A binder for the DUF86 domain-containing protein from Aeromonas faced a surface of mixed chemistry. The site was largely helical, with aliphatic and aromatic side chains lying among serines and charged groups. Covering nonpolar surface is generally favorable, but a polar group taken out of water usually needs a new partner.

Target sequence: MRTSLSRYQAELSEIRAILALRTLSNLEYRAAERILQVSIEASIGVAKHWAKTLAGHTPQDAYQAFEFLVLRGELCPDTLICWSKLIGLRNTLVHDYLNIDPRDNSQCDYSWL

Starting minibinder, 81 residues: MSEEEKEEVRKEIKRAFDEKFKEISELIDAGLAKIRELAASSSSSSSGRERIRKARVEVEIDAGEVQNELFEEVEEKLELL

Computed backbone of the complex, before any changes:
Amino acid sequence: MRTSLSRYQAELSEIRAILALRTLSNLEYRAAERILQVSIEASIGVAKHWAKTLAGHTPQDAYQAFEFLVLRGELCPDTLICWSKLIGLRNTLVHDYLNIDPRDNSQCDYSWL
Amino acid sequence: MSEEEKEEVRKEIKRAFDEKFKEISELIDAGLAKIRELAASSSSSSSGRERIRKARVEVEIDAGEVQNELFEEVEEKLELL
């Protein structure tokens, strides 16, 4: 994860440069979505690592890790809101990209997760 | 590493998380406001849909960059602890 992150940063810069000049292909949109997903997973890993140094055990999922850190006073409570926004943004892109049923869209609350 | 030095590292980790997540929240709020503005001023034209799609990808790129900065800043510090 760590050794590949600089490569993903370079790919984001390249995609930004392309987007300034033309529309992205579907493959290029998938690349941007994938890189965001990798960045989200890296942040989950860091939060779990941080929570483990404080608790002595690894939380089972991202929400538990962030919630623990907030309860310990290590993170501002607004962090949970930010996390929910970030996850909601990624999920909305997946729906657009995969041409998912609009009814499924109305069942997804952007404030969740 | 002394306990005082470890405590300073913990404070730096907290600061980085708080600052980067605030930055991400602001980026997302601004990006969604732009998307809502584009939706309100556009019909269902293909040009309007592409501007909205572009605006969403720009938010994701910006958020991804801040997330990567957070990871790089914090992971190295956590290894010291």
């Amino acid at each position: 994860m760590r050794t590949s992150l600089s490569r993903y940063q370079a790919e984001l810069s390249e995609i930004r440069a392309i987007l300034a000049l033309r529309t992205l292909s579907n493959l290029e949109y998938r690349a941007a979505e994938r890189i965001l997903q990798v960045s989200i997973e890296a942040s989950i890993g860091v939060a779990k690592h941080w929570a483990k140094t404080l608790a002595g055990h690894t939380p089972q999922d991202a929400y538990q890790a962030f919630e623990f850190l907030v309860l310990r006073g290590e993170l501002c409570p607004d962090t949970l809101i930010c996390w929910s926004k970030l996850i909601g943004l990624r999920n909305t892109l997946v729906h657009d990209y995969l041409n998912i049923d609009p009814r499924d869209n109305s069942q997804c609350d952007y404030s969740w997760l | 590493m002394s306990e005082e030095e470890k405590e300073e590292v913990r404070k730096e980790i907290k600061r980085a998380f708080d600052e980067k997540f605030k930055e991400i929240s602001e980026l997302i709020d601004a990006g969604l406001a732009k998307i809502r503005e584009l939706a309100a001023s556009s019909s269902s034209s293909s040009s309007g849909r592409e501007r909205i799609r572009k605006a969403r990808v720009e938010v994701e790129i910006d958020a991804g960059e801040v997330q990567n900065e957070l990871f790089e800043e914090v992971e190295e510090k956590l290894e010291l602890l």

The binder met this site with two helices. All structures and outcomes were computed, and none was measured.

## Design 1: F71Q

Predicted affinity following F71Q turned out lower than that of the starting design, which remained the current lead. Phe71, on binder helix 2, had rested against target Leu5, Ala42 and Val46. The variant could not be placed reliably, and a polar amide was probably a poor substitute for a ring on this nonpolar patch.

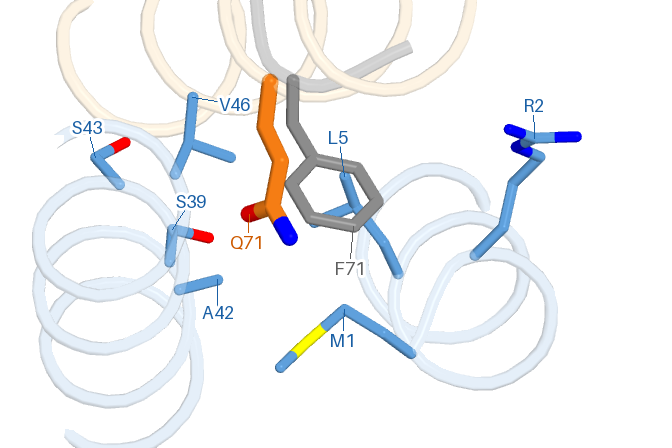
F71Q, with the old side chain gray, the new one orange and target residues including Leu5, Ala42 and Val46 blue. These views use one predicted model apiece and draw its polar contacts as dashes; only those that persist from model to model count as bonds in the text.

## Design 2: F17I+D62G+F71M

With F17I+D62G+F71M engineered in, the binder was predicted to be a looser partner. Phe17 on its helix 1 had contacted target Val46 and Leu75, while Asp62 on helix 2 had formed a salt bridge with target Arg16. No dependable complex emerged. Two rings and a charge were removed together, and glycine tends to destabilize helices, so no single edit could be blamed.

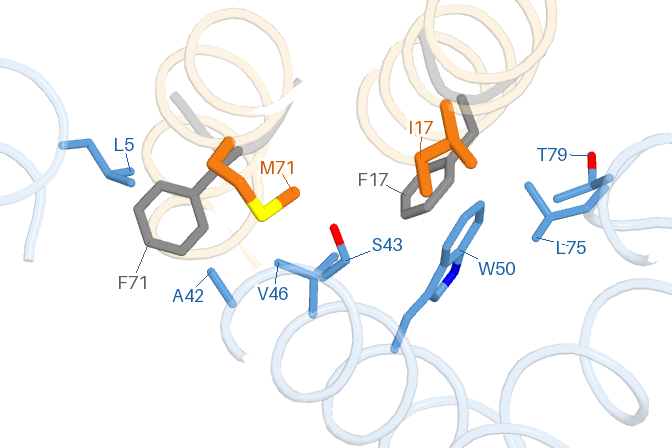
F71M and F17I with target Leu5, Ala42, Val46, Trp50 and Leu75.

## Design 3: K54R+V59L

The K54R+V59L variant was predicted to be better able to bind the target and became the current lead. On binder helix 2, Arg54 kept the lysine's contact with target Leu19 and added a hydrogen bond to its backbone. Leu59, like the smaller valine, lay against target Leu89. Either the new bond or the added nonpolar bulk could have helped.

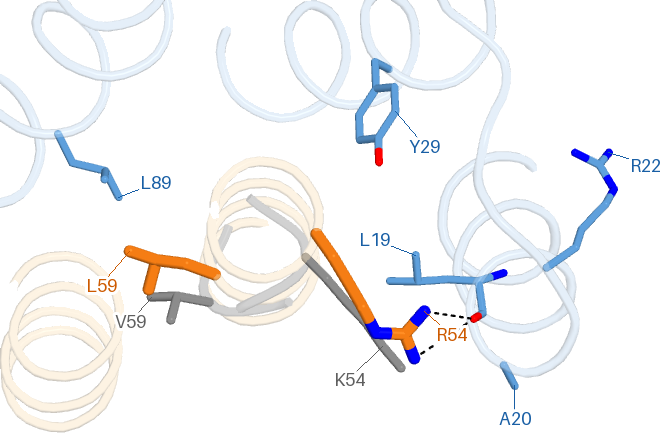
K54R and V59L with target Leu19, Tyr29 and Leu89.

## Design 4: D29A

With the current lead as the baseline, D29A lowered predicted affinity. Asp29 on binder helix 1 had formed a salt bridge with target Lys85, whereas alanine found no lasting partner. The hydrogen bond from binder Ser25 to the same lysine also disappeared, suggesting that the carboxylate had held this flexible side chain in position.

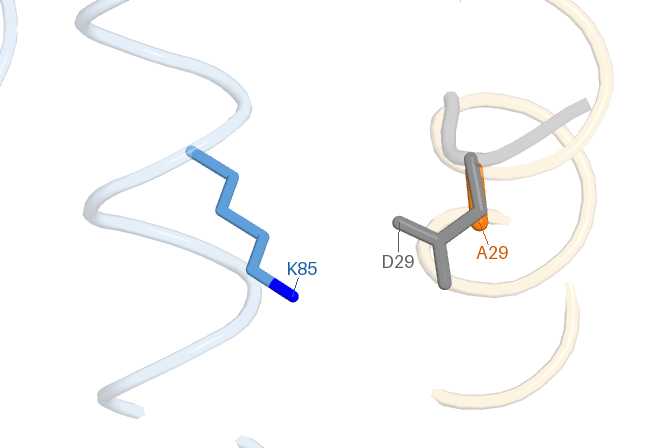
D29A with target Lys85.

## Design 5: R56L+L59I

Computed affinity following R56L+L59I turned out far lower. Binder Arg56 and Leu59, on helix 2, had lain against target Leu93 and Leu89, respectively. The variant's placement was too uncertain to reveal new contacts. Loss of the long, charged arginine and the branching of isoleucine close to the backbone were both possible causes.

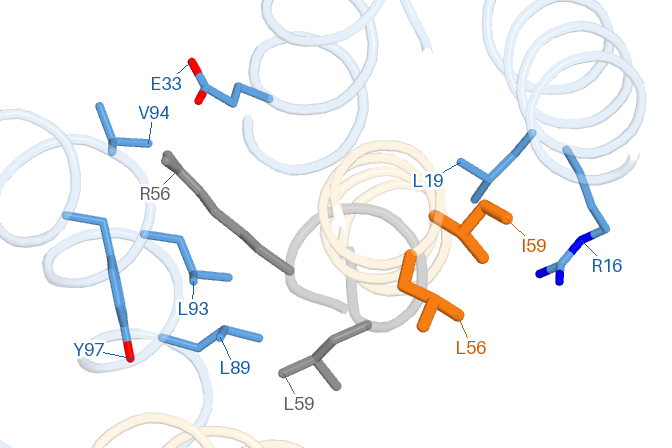
R56L and L59I laid onto the earlier design's pose, with target Glu33, Leu89 and Leu93.

## Design 6: E50K+E75Y+E76W

Introducing E50K+E75Y+E76W gave the target a looser predicted partner. On binder helix 2, Glu50 had hydrogen-bonded to target Tyr29, and Glu75 to target His49. Lys50 only grazed target Thr23, and Tyr75 made no persistent contact. Binder Trp76 reached target Arg2 from a previously unengaged position, but this apparently did not offset the losses.

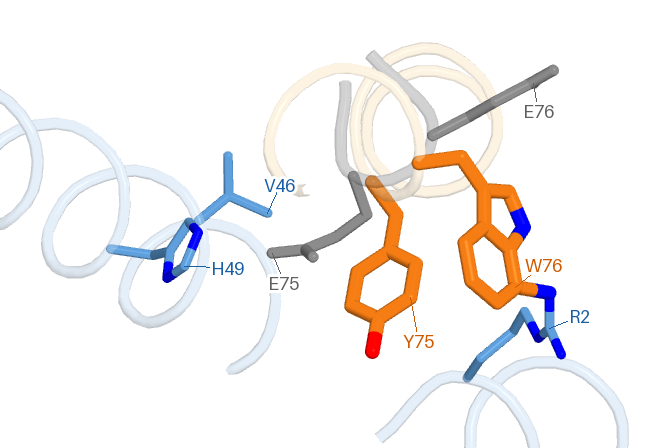
E75Y and E76W with target Arg2, Val46 and His49.

## Design 7: R56L

R56L alone was predicted to leave the binder less able to bind. Its arginine had reached target Leu93, while the shorter leucine merely brushed target Leu89, so reach may have mattered more than hydrophobicity. The decline was smaller than in design 5, implying that L59I had added to the damage there.

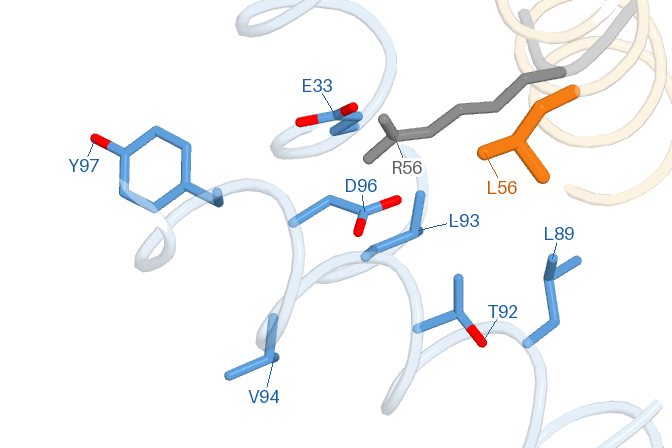
R56L with target Leu89, Leu93 and Asp96.

## Design 8: D18Y

Against the current lead, D18Y kept predicted affinity near baseline and was not retained. Asp18 on binder helix 1 had hydrogen-bonded to the backbone of target Cys76, in a loop, whereas tyrosine held no consistent contact. That bond seemed to contribute little, perhaps because water could replace it.

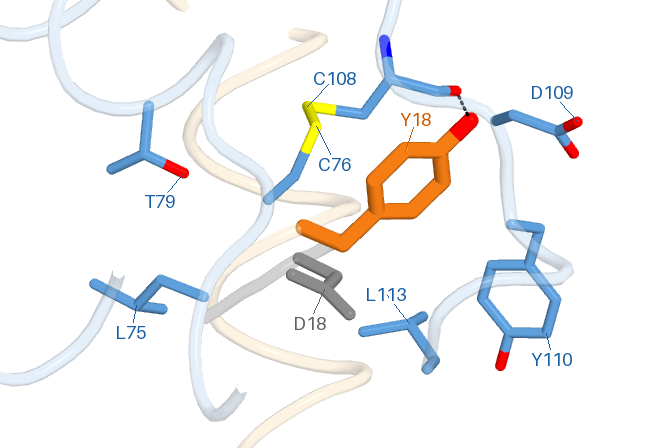
D18Y with target Leu75, Cys76 and Thr79.

## Design 9: R36V+I61D

Modelled affinity following R36V+I61D fell steeply. Arg36 on binder helix 1 had only skimmed target Tyr110 and Leu113, but Ile61 on helix 2 had nestled against target Leu12, Ile15 and Arg16. No reliable binding arrangement was found. Placing a carboxylate among largely nonpolar neighbors was the likelier cause, although neither edit was tested alone.

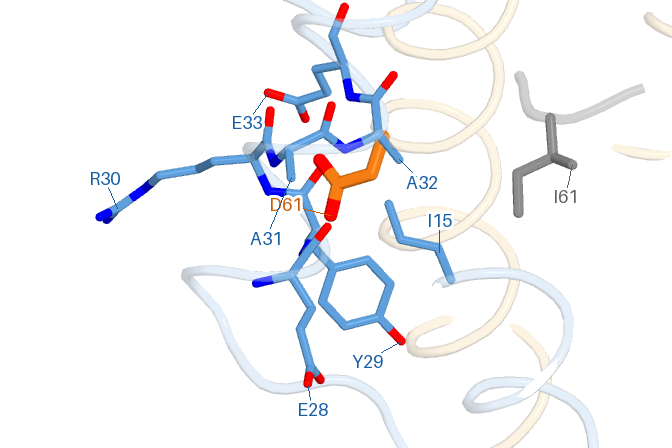
I61D laid onto the earlier design's pose, with target Ile15, Tyr29, Ala32 and Glu33.

## Design 10: I35Y+R56F+L59Q

With I35Y+R56F+L59Q built in, the binder was expected to be a far looser partner. Its Ile35, on helix 1, had contacted target Tyr110, while its Arg56 and Leu59 had covered target Leu93 and Leu89. The new complex was too uncertain to interpret. The rings may have fitted poorly, or glutamine may have been too polar beside leucine.

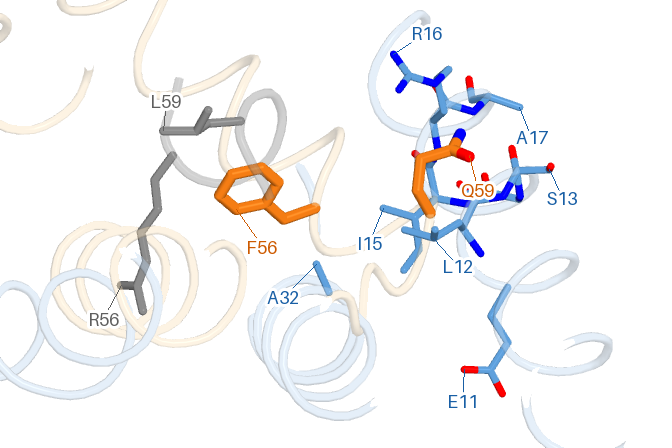
R56F and L59Q laid onto the earlier design's pose, with target Leu12, Ile15 and Arg16.

## Design 11: F21Y+I24V+E76T+L78F

The F21Y+I24V+E76T+L78F variant was computed to bind less well. On binder helix 1, Tyr21 kept the contacts with target Phe66, Thr79, Cys82 and Trp83, while Val24 met target Leu86 instead of Cys82. On helix 2, Thr76 grazed target Arg2, and Phe78 retained target Val46, His49 and Trp50. These similar contacts did not explain the decline, though burying the tyrosine hydroxyl might have been costly.

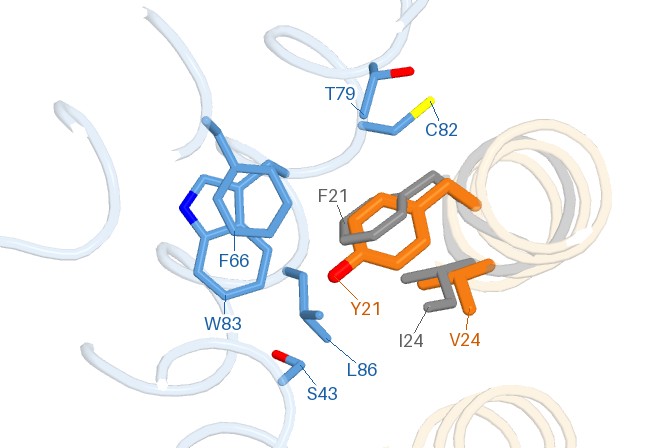
F21Y and I24V with target Phe66, Thr79, Cys82, Trp83 and Leu86.

## Design 12: G64A

Relative to the current lead, G64A raised predicted affinity and was carried forward. Gly64 on binder helix 2 had made only glancing contact with target Leu12, Leu36 and Ser39. Alanine settled against target Ile35. Its methyl group probably filled a small gap, and its preference for helices may also have steadied the binder.

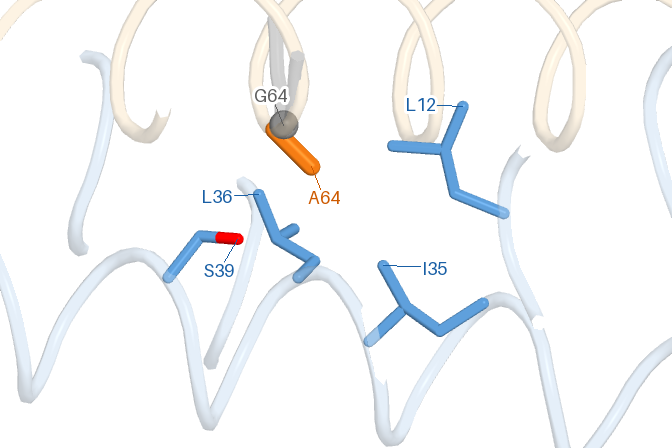
G64A with target Leu12, Ile35, Leu36 and Ser39.

## Design 13: I61L

Predicted affinity following I61L turned out higher, and this design became the current lead. Binder Ile61 had contacted target Ile15 and Arg16. Leucine kept both and also reached target Leu12, Ala32 and Ile35. Because the two side chains are isomers, the gain pointed to shape: branching farther from the backbone seemed to suit this pocket.

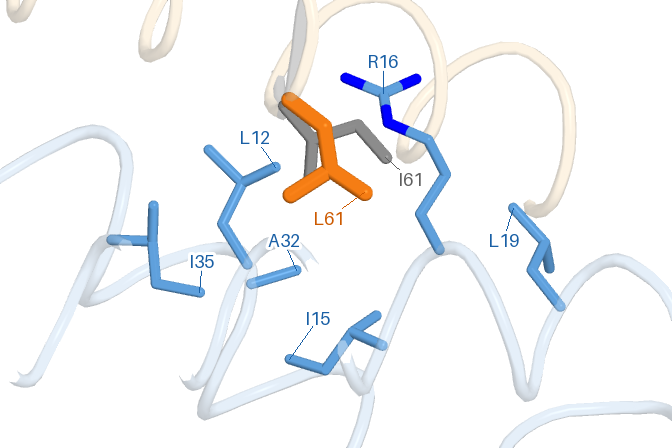
I61L with target Leu12, Ile15, Arg16, Ala32 and Ile35.

## Design 14: L32M

With L32M engineered in, the binder was an essentially unchanged partner in the prediction, and the edit was set aside. Neither leucine nor methionine at this helix 1 position maintained contact with the target, so the conservative exchange presumably had little to alter.

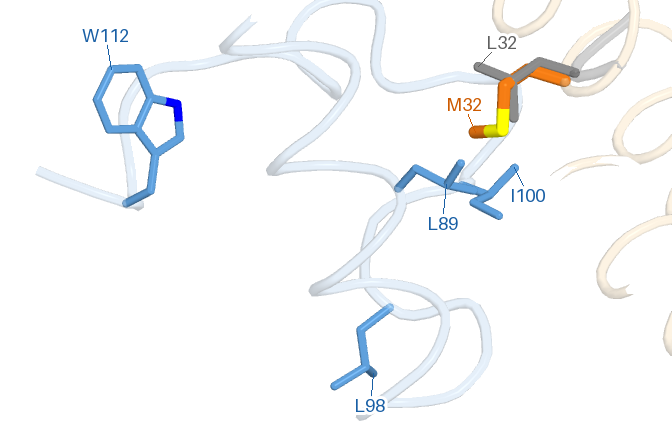
L32M with target Leu89, Leu98, Ile100 and Trp112.

## Design 15: D18Y+I24Y

D18Y+I24Y was predicted to leave the binder less able to bind. Its Tyr18 again gave up the backbone hydrogen bond to target Cys76. Binder Ile24 had touched target Cys82 and Leu86, but Tyr24 kept only Leu86. Since D18Y had been neutral in an earlier lead, the bulky ring at position 24 was the likelier cause.

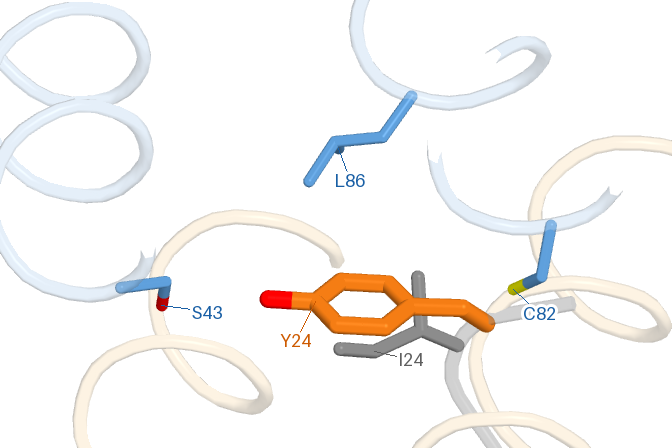
I24Y with target Ser43, Cys82 and Leu86.

## Design 16: V57L+Q67V

Compared with the current lead, V57L+Q67V sharply lowered computed affinity. On binder helix 2, Leu57 met the same target residues as valine had: Leu19, Leu24, Tyr29 and Ala32. Val67 retained target Ser39 and Leu86 but lost the glutamine's contact with Ile40 and hydrogen bond to Ser43. Valine may have been too short at 67, although crowding at 57 could not be excluded.

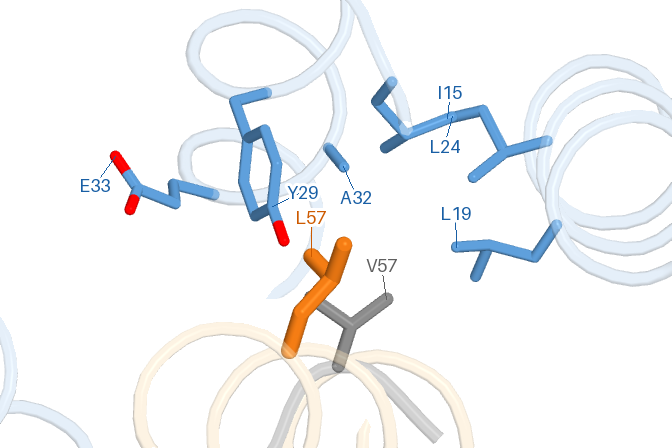
V57L with target Leu19, Leu24, Tyr29 and Ala32.

## Design 17: K14R+E60M+F71Y

Modelled affinity following K14R+E60M+F71Y turned out higher, and all three edits were kept. Arg14 on binder helix 1 added a salt bridge to the existing contact with target Glu74 and also reached target Trp50. On helix 2, Met60 kept the glutamate's contacts with target Leu36 and Leu93 and added Tyr29, Ala32 and Glu33, possibly relieving repulsion from that last residue. Binder Tyr71 preserved the phenylalanine's contacts. The individual contributions were not separated.

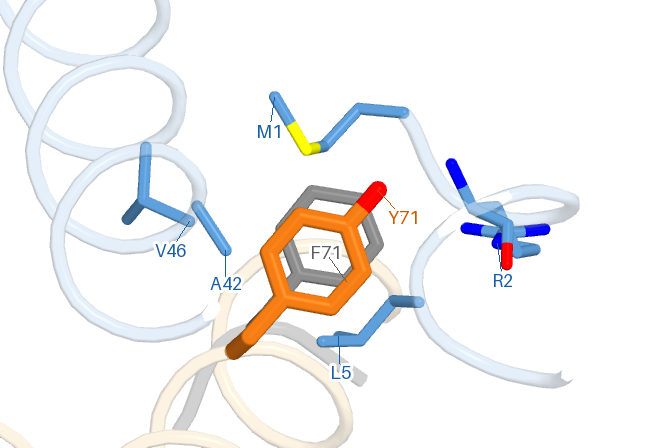
F71Y with target Met1, Arg2, Leu5, Ala42 and Val46.

## Design 18: A39E+R56K+Q67L+N68Q

With A39E+R56K+Q67L+N68Q introduced, the binder was predicted to be a tighter partner and became the current lead. Its position 39 stayed unengaged, and its Lys56 retained target Leu93 but not Asp96. Binder Leu67 gave up the hydrogen bond to target Ser43 while adding Ile40 to its contacts with Ser39 and Leu86. Beside it, Gln68 kept target Leu5 and Gln9 and gained a hydrogen bond to Ser39.

No edit could be credited alone. The Ser43 bond was nevertheless dispensable here, so its loss was probably not the whole explanation for design 16.

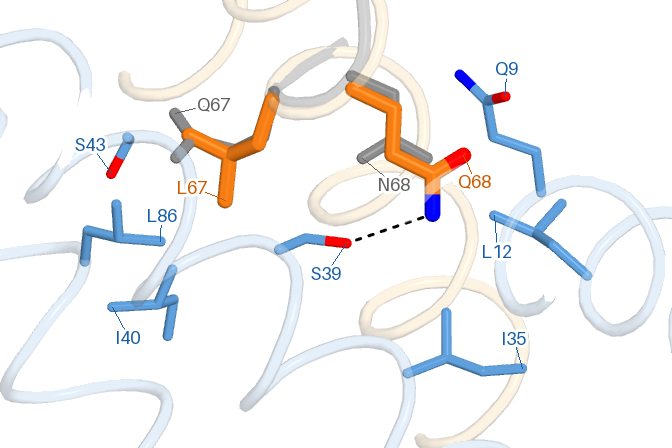
Q67L and N68Q with target Gln9, Ser39, Ile40, Ser43 and Leu86.

## The resulting binder

Design 18 was the best overall, with a confidently modelled interface and far better predicted binding than the start. It carried K14R+A39E+K54R+R56K+V59L+E60M+I61L+G64A+Q67L+N68Q+F71Y.

Final sequence: MSEEEKEEVRKEIRRAFDEKFKEISELIDAGLAKIRELEASSSSSSSGRERIRRAKVELMLDAAEVLQELYEEVEEKLELL

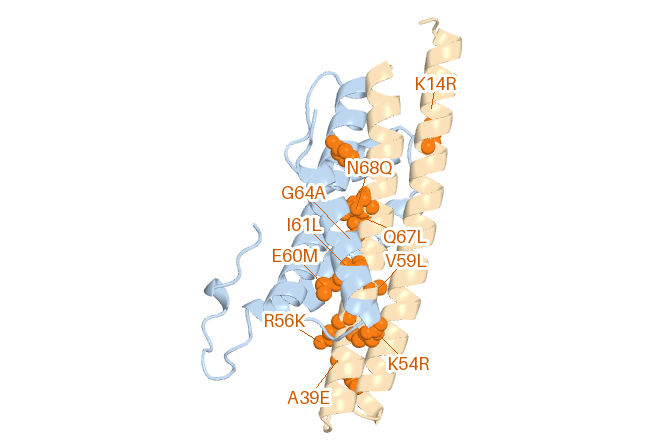
The whole final complex, with the target pale blue, the binder pale orange and side chains that differ from the start as orange spheres.

The predictions favored a closely fitted nonpolar face on binder helix 2. The clearest evidence, from single edits, supported Leu61 near target Ile15 and Ala32, and Ala64 against target Ile35. Binder Leu59, Met60 and Leu67 extended this face, though each arrived with other edits. An aromatic ring at binder position 71 suited target Leu5, Ala42 and Val46, while helix 1 supplied Phe17 against target Val46 and Leu75, and Phe21 against target Phe66 and Trp83.

Around this core, the predictions favored an acid at binder position 29 for target Lys85 and a long, basic side chain at 56 beside target Leu93. The favored designs also paired binder Arg14 with target Glu74, binder Arg54 with the backbone of target Leu19, and binder Gln68 with target Ser39.

The predictions disfavored glutamine at binder position 71, alanine at 29 and leucine at 56. Less directly, combined edits argued against a negative charge at 61, tyrosine at 24, isoleucine at 59 and valine at 67.